# Swaps in an antibody Fv against a DUF951 domain-containing protein

The target is a DUF951 domain-containing protein from Bacillota.

Target sequence: MKQEYTVGDIVETKKPHPCGSREWEITRTGADYKIKCQGCGRIVMLSYPDFIRRVKRITKKNGQA

Starting Fv, with heavy (HC) and light (LC) chains each numbered sequentially: VH: QVQLVQSGAEVKKPGSSVKVSCKASGGSIGTDVFSWVRQAPGQGLEWMGWIDSEFGEINYAQKFQGRVIITADESSNTAYMELNSLKSEDTAVYYCAKAEESSGLSLKNYYGAGFAIWGQGTMVTVSS VL: DIVLTQTPLSLPVSLGDQASISCRSSQSFRNPKLKTTLHWYLQKPGQSPKLLIYKASNRASGVPDRFSGSGSGTDFTLKISRVEAEDLGVYFCSQLNPQLPTTFGAGTKLELK

The predicted pose of the binder on its target:
């Protein structure tokens, strides 16, 4: 039930970044998450509640092919 | 179709501040980039900055860094631009603009859609 | 910042003429790291700008086919095959880039001779 998010995971968001990409690499976890847009490289910071509300799914776990 | 309706004209003294509103109707501001663009009388268009409240991103043109505050309130579906420490050179029409959300275009891509939807403009006059 | 240079700044025409407006970029749009796109707007007197062409060559909704855009790299052109009275005004090119400030050309005023 509880989804575990780790640094290096690739997630898809429900809405795209302004560059058009929906894919983000998690670069920091905790009370705030930093995520890096895979389309343009911009890094944004979201509170944990905001991050959870925006994420659709993990598309690639860190350390998996 | 989404419309952007801006607040009315303002006359300000040098050193004061102005806050221009831009209300979206027929759509949501929470999924779009909103840009602010101004035009001094007889001059061209000058981009001031943009906001994407979905990801908490705000970008200001260097010229306005430190004087401009761009915000959005999703509950009222309204974007705001506040310009502080006004000078006579800030006399201009101020526009809000966004990409179109609902067409055959790739509208969720800021760089690919252009500004299809503009507010009517807000004249701000700064004079002593 | 990407500088856009428009020529001419003023373009006097007669109705029915063909018109051509140039926009030259200080940086090539073929650079894949920039992810930059070029757009064209018309601002009629007393009105807000209106989008004409997006991504250099695509007409926005409701734009007549007498308007066409072309170009790539650093050189872009807007053409009007037969100027009508409703086409008069100031034309701006612009570039959008998710990592760089948006910039506009200085404008080209299309006006009657």
């Amino acid at each position: 039930m509880k989804q575990e998010y780790t640094v290096g995971d690739i997630v898809e968001t429900k809405k795209p970044h302004p560059c058009g990409s929906r894919e983000w690499e998690i670069t920091r976890t905790g009370a705030d998450y930093k995520i890096k847009c895979q389309g343009c490289g911009r890094i944004v910071m979201l509170s944990y509640p905001d991050f959870i509300r925006r994420v659709k799914r993990i598309t690639k776990k860190n350390g998996q092919a | 179709q989404v419309q952007l309706v801006q607040s009315g004209a303002e006359v300000k003294k040098p050193g004061s501040s102005v806050k221009v509103s831009c209300k979206a109707s027929g759509g949501s501001i929470g999924t779009d980039v909103f840009s602010w663009v101004r035009q001094a009388p007889g001059q061209g268009l000058e981009w001031m900055g943009w906001i994407d409240s979905e990801f908490g991103e705000i970008n200001y043109a260097q010229k306005f860094q430190g004087r401009v505050i761009i915000t959005a309130d999703e509950s009222s579906n309204t974007a705001y631009m506040e310009l502080n420490s006004l000078k006579s050179e800030d006399t201009a029409v101020y526009y809000c603009a966004k990409a179109e959300e609902s067409s055959g275009l790739s509208l969720k891509n800021y760089y690919g859609a252009g500004f299809a939807i503009w507010g009517q403009g807000t004249m701000v006059t700064v004079s002593s | 910042d990407i500088v856009l240079t428009q020529t001419p700044l003023s373009l006097p025409v007669s109705l029915g003429d063909q018109a051509s407006i140039s926009c030259r970029s200080s940086q090539s749009f073929r650079n894949p790291k920039l992810k930059t796109t070029l757009h064209w707007y018309l601002q009629k007197p007393g009105q807000s700008p209106k989008l004409l062409i997006y991504k250099a060559s695509n007409r926005a909704s409701g734009v007549p086919d007498r308007f066409s855009g072309s170009g790539s790299g650093t050189d872009f052109t807007l053409k009007i095959s037969r100027v009508e009275a409703e086409d008069l005004g100031v034309y701006f090119c612009s570039q959008l880039n998710p990592q760089l400030p948006t910039t506009f050309g200085a404008g080209t005023k299309l006006e009657l001779k």

All structures and binding effects described here are computed predictions, not measurements.

## HC phenylalanine 55 to tryptophan and lysine 108 to glutamine

In the starting Fv, the initial working design, HC Phe55 nestles among target Thr13, Pro16, His17, Trp24 and Val44, while HC Lys108 touches Pro16. The mutant's predicted affinity is lower than the working design's. No reliable binding geometry emerges. Tryptophan may be too bulky for the site, but either swap could be responsible.

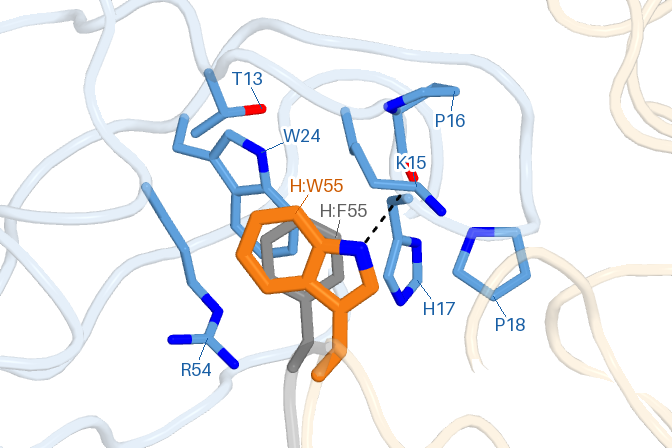
HC phenylalanine 55 to tryptophan near target Thr13, Pro16, His17 and Trp24, with the old side chain gray, the new one orange and target residues blue. The close-ups each come from a single predicted structure, whose polar contacts are dashed; the discussion ignores those that don't recur across predictions.

## HC asparagine 59 to aspartate and tyrosine 111 to leucine

HC Asn59 hydrogen-bonds to target Arg42, and HC Tyr111 rests against target Cys19. Introduced together, these swaps are predicted to impair binding. The mutant cannot be placed with confidence, so contacts do not explain the loss. An acid might seem a natural partner for arginine, but any benefit is not evident in this pair.

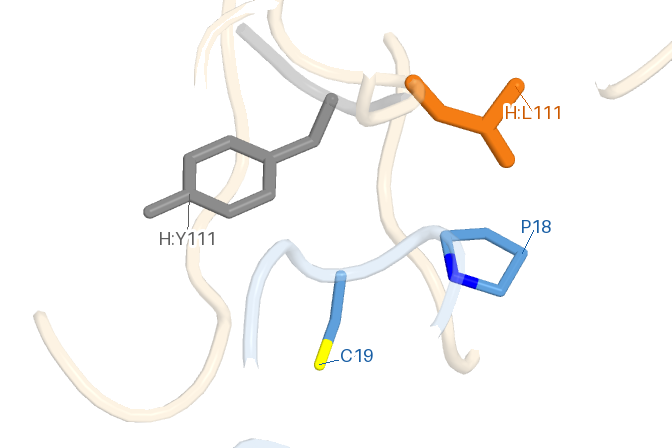
HC tyrosine 111 to leucine, overlaid on the earlier design's pose beside target Pro18 and Cys19.

## HC glutamate 54 to tryptophan and tyrosine 110 to glycine

HC Glu54 lies against target Lys15 and Arg54, forming a salt bridge and a backbone hydrogen bond with the arginine. HC Tyr110 touches target Pro18, and their backbones hydrogen-bond. The predicted consequence of the swaps is weakened binding. The new arrangement is uncertain. Losing the charge pair may contribute, as may a glycine that removes ring packing and loosens CDR-H3.

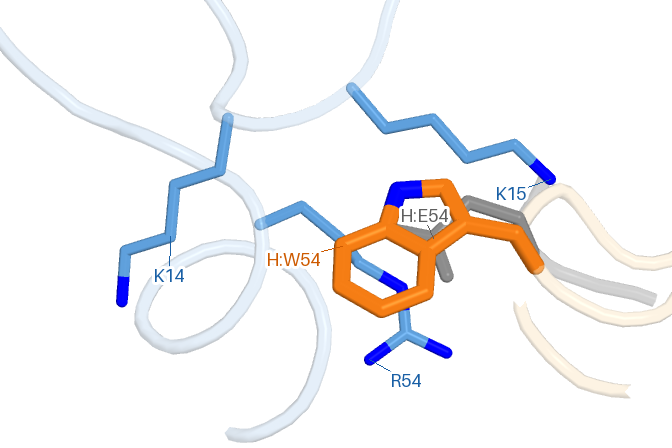
HC glutamate 54 to tryptophan, with target Lys14, Lys15 and Arg54.

## HC glutamate 57 to arginine

HC Glu57 hydrogen-bonds to target His17, touches Val44 and forms a salt bridge with Arg42. Computationally, the mutant binds less favorably than the working design. It adopts no dependable pose. A longer, positive side chain probably suits the histidine poorly and may be repelled by target Arg42.

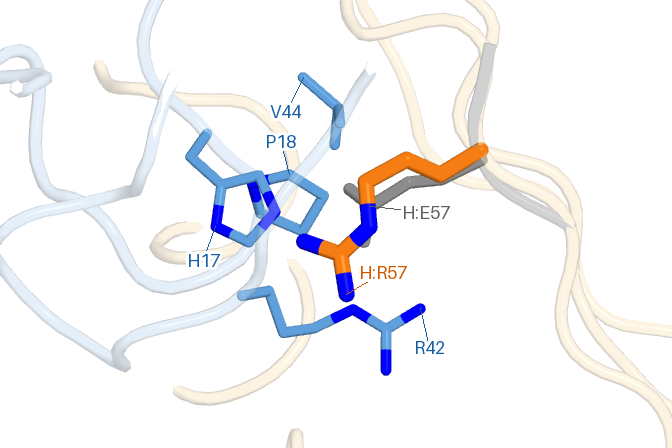
HC glutamate 57 to arginine, overlaid on the earlier design's pose near target His17, Arg42 and Val44.

## HC glycine 56 to isoleucine

HC Gly56, in CDR-H2, makes no persistent contact with the target. Predicted affinity is similar for the mutant and the working design. Isoleucine reaches target Leu46, but this hydrophobic pairing brings no clear gain here, and the swap is not kept.

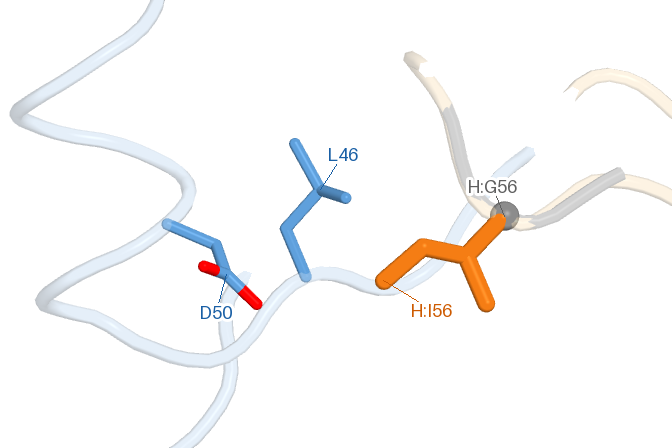
HC glycine 56 to isoleucine, with target Leu46 and Asp50.

## HC glutamate 57 to threonine and tyrosine 111 to leucine

HC Glu57 engages target His17, Arg42 and Val44, while HC Tyr111 meets target Cys19. In this binder, the swaps are expected to impair binding. The modelled complex is too uncertain to assign contacts. Threonine may be too short to replace glutamate, although the leucine, present in an earlier weakened mutant, could also be the cause.

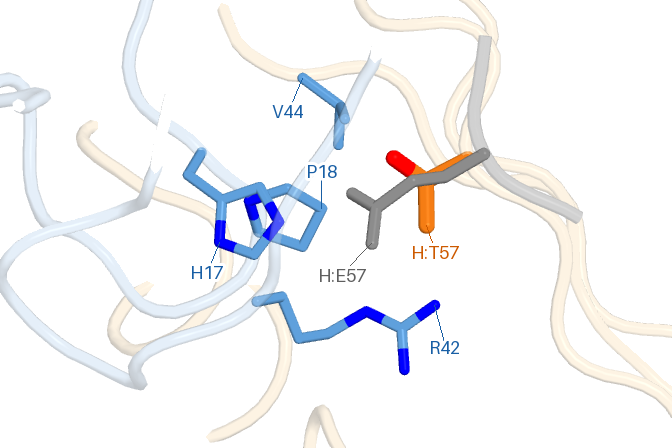
HC glutamate 57 to threonine, overlaid on the earlier design's pose near target His17, Arg42 and Val44.

## HC aspartate 52 to valine and glutamate 54 to tyrosine

HC Asp52 sits against target Pro18, and HC Glu54 touches target Lys15 and pairs with the charge of Arg54. The computed consequence is greatly strengthened binding, and both swaps enter the working design.

Valine keeps the proline contact. Tyrosine gives up the salt bridge but retains the packing and backbone hydrogen bond. Elsewhere, HC Trp50 gains contact with target Arg42, and HC Tyr111 with target His17. Valine plausibly suits the nonpolar proline better than a carboxylate does, and an aromatic ring can lie along lysine and arginine side chains. Neither swap can be credited alone.

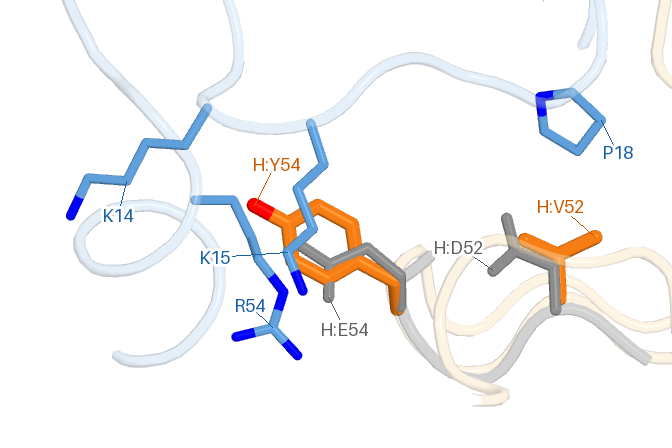
HC aspartate 52 to valine and glutamate 54 to tyrosine, with target Lys15, Pro18 and Arg54.

## HC tyrosine 54 to tryptophan

HC Tyr54 lies along target Lys15 and Arg54. In the calculations, the mutant binds unfavorably compared with the working design, so tyrosine stays. Tryptophan keeps those contacts and the backbone hydrogen bond, and also reaches target Thr13 and Lys14. The wider footprint does not explain the loss; perhaps the larger ring fits less comfortably.

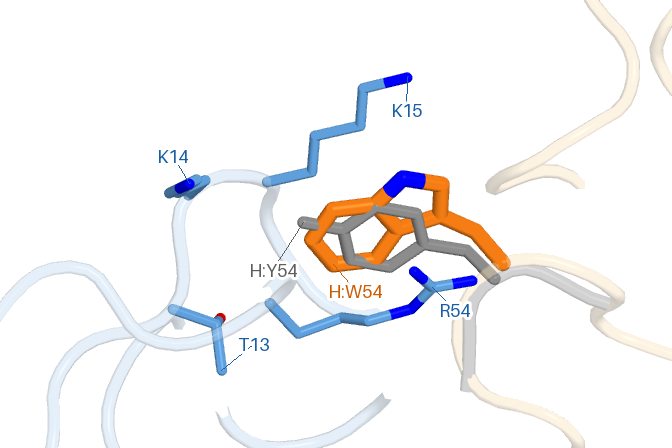
HC tyrosine 54 to tryptophan, with target Thr13, Lys14, Lys15 and Arg54.

## HC serine 53 to glutamine

HC Ser53 only grazes target Arg54. The mutant's predicted affinity is higher than the working design's, and the swap is carried forward. Glutamine makes similarly marginal contact, while HC Trp50 loses its packing against target Arg42. These contacts offer no clear reason for the gain.

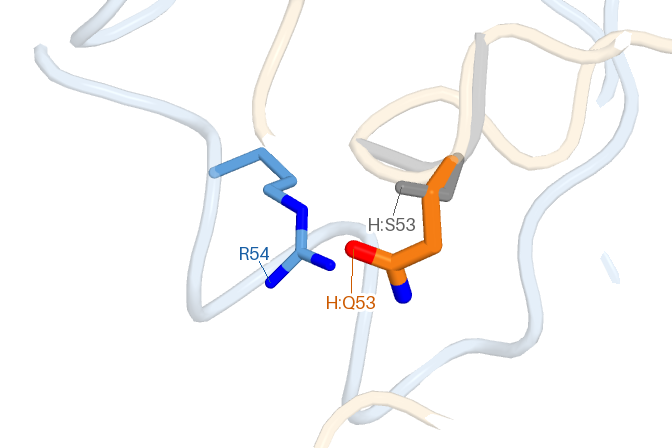
HC serine 53 to glutamine, beside target Arg54.

## HC tyrosine 111 to phenylalanine

HC Tyr111, in CDR-H3, now rests against target His17 and Pro18. Introducing the swap has no appreciable effect on predicted binding, and tyrosine is retained. Phenylalanine keeps both contacts and adds target Cys19, while HC Trp50 and LC Pro98 pick up target Arg42. The hydroxyl therefore appears dispensable.

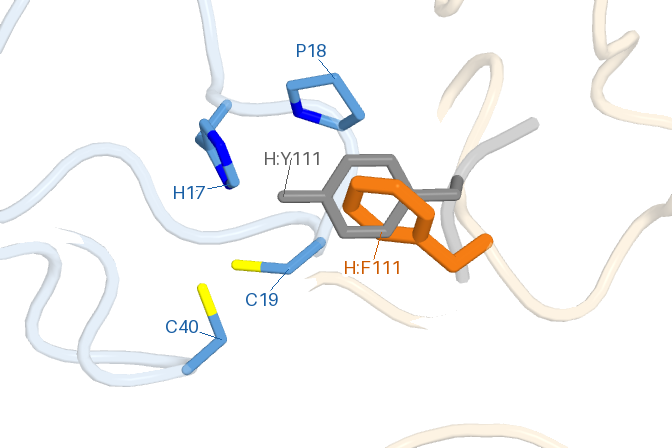
HC tyrosine 111 to phenylalanine, with target His17, Pro18, Cys19 and Cys40.

## HC tyrosine 54 to alanine and isoleucine 58 to leucine

HC Tyr54 covers target Lys15 and Arg54, and the backbone of HC Ile58 hydrogen-bonds to target Arg42. The modelled result is much weaker binding than the working design's. Both positions keep their backbone hydrogen bonds, but alanine loses the ring's packing, and a new salt bridge from HC Glu74 to target Arg54 does not compensate. The missing ring is a plausible cause, though the leucine may contribute.

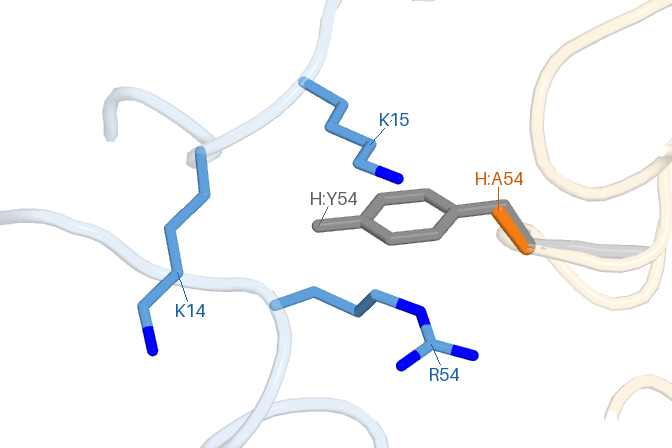
HC tyrosine 54 to alanine, with target Lys14, Lys15 and Arg54.

## HC phenylalanine 55 to lysine and glycine 56 to tyrosine

HC Phe55 occupies the patch formed by target Thr13, Pro16, His17, Trp24 and Val44, and HC Gly56 now brushes target Leu46. Computationally, this mutant binds far less favorably than the working design. No trustworthy placement is found. Burying lysine in a largely nonpolar site is probably costly, and tyrosine may crowd its neighbors, but the effects cannot be separated.

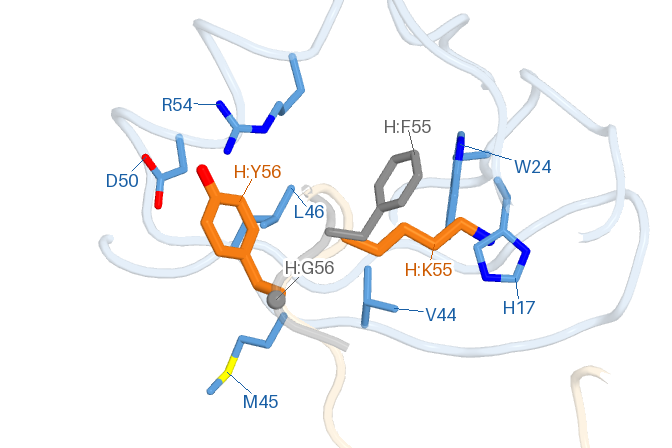
HC phenylalanine 55 to lysine and glycine 56 to tyrosine, overlaid on the earlier design's pose near target His17, Trp24, Val44 and Leu46.

## HC glycine 56 to isoleucine in the updated working design

HC Gly56 makes only glancing contact with target Leu46. This time the mutant's predicted affinity is higher, and the swap joins the working design. Isoleucine settles against that leucine, while HC Phe55 loses touch with target Val44. Because the same pairing is neutral in the starting Fv, its value seems to depend on the intervening swaps at HC positions 52 to 54.

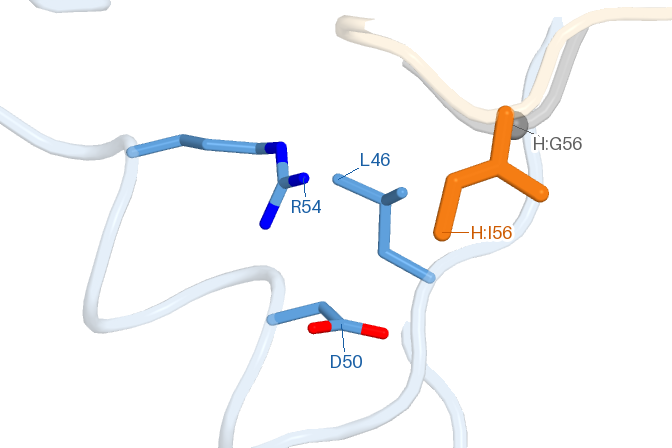
HC glycine 56 to isoleucine, with target Leu46, Asp50 and Arg54.

## LC glutamine 99 to phenylalanine

LC Gln99, in CDR-L3, hydrogen-bonds to the backbone of target Cys40. Placed in the working design, the swap leaves predicted binding about the same and is not adopted. Phenylalanine lies across target Cys40, Gly41 and Arg42, so added packing may roughly offset the lost hydrogen bond.

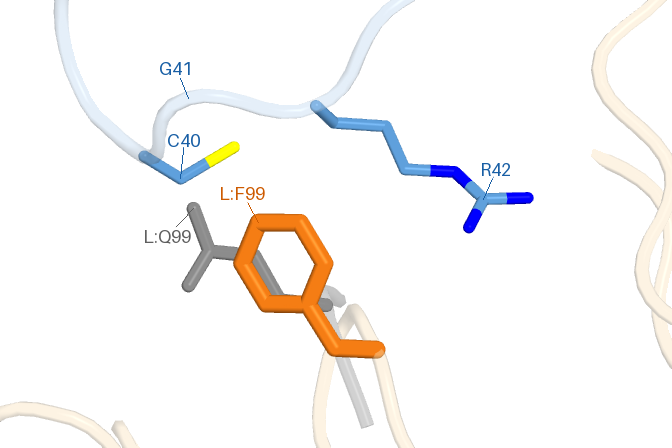
LC glutamine 99 to phenylalanine, with target Cys40, Gly41 and Arg42.

## HC tryptophan 50 to arginine and LC proline 98 to leucine

In this comparison, HC Trp50 starts against target Arg42 and LC Pro98 against target Cys40. The predicted consequence is strengthened binding, and both swaps are kept.

The Fv shifts on the target. HC Arg50 meets target Pro18, LC Leu98 has no lasting contact, and LC Leu100 gains target Arg42. HC Val33 leaves target Pro18, and HC Glu57 loses its packing and salt bridge with target Arg42. The new arginine also sits near that like charge. The gain may therefore reflect the overall repositioning, and cannot be assigned to either swap.

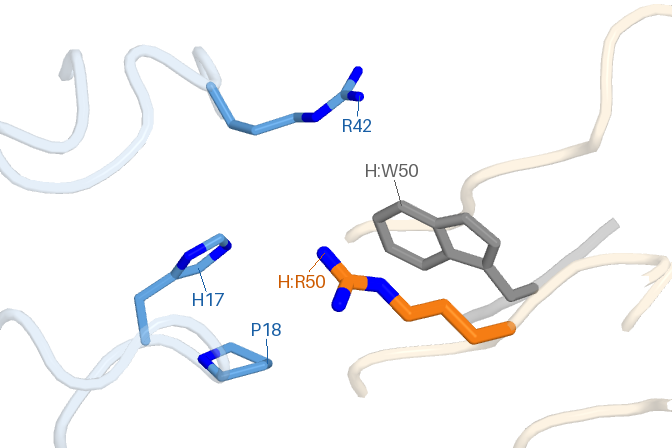
HC tryptophan 50 to arginine, with target His17, Pro18 and Arg42.

## The combined swaps

The best design overall carries HC Arg50, Val52, Gln53, Tyr54 and Ile56, with LC Leu98. It is predicted to bind far better than the starting Fv, through a confidently modelled interface.

Final sequence: VH: QVQLVQSGAEVKKPGSSVKVSCKASGGSIGTDVFSWVRQAPGQGLEWMGRIVQYFIEINYAQKFQGRVIITADESSNTAYMELNSLKSEDTAVYYCAKAEESSGLSLKNYYGAGFAIWGQGTMVTVSS VL: DIVLTQTPLSLPVSLGDQASISCRSSQSFRNPKLKTTLHWYLQKPGQSPKLLIYKASNRASGVPDRFSGSGSGTDFTLKISRVEAEDLGVYFCSQLNLQLPTTFGAGTKLELK

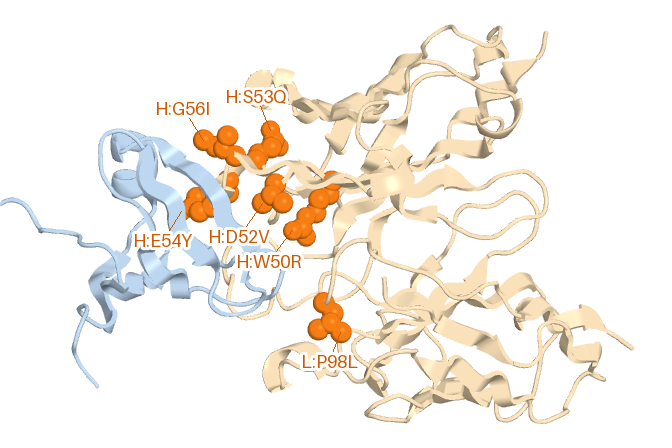
The final complex, with the target pale blue, the binder pale orange and side chains that differ from the start as orange spheres.

The predictions favor an interface carried mainly by CDR-H2. They prefer tyrosine at HC 54 against target Lys15 and Arg54, and phenylalanine at HC 55 among target Thr13, Pro16, His17 and Trp24. A branched hydrophobic residue at HC 56 suits target Leu46 once the neighboring swaps are present. Glutamate at HC 57 serves target His17 and Val44, although its salt bridge appears expendable. Glutamine is favored at HC 53 for reasons the contacts leave open.

Target Pro18 is surrounded by HC Arg50, Val52 and Tyr110 and LC Asn97, while LC Leu100 covers target Arg42. The arginine and valine are each supported only alongside their partner swaps.

The predictions argue against tryptophan at HC 54 and arginine at HC 57. Less certainly, because the evidence comes from paired swaps, they discourage lysine or tryptophan at HC 55, shortening HC 57, and removing the rings at HC 54, 110 or 111. They favor well-matched packing over simply adding bulk or salt bridges.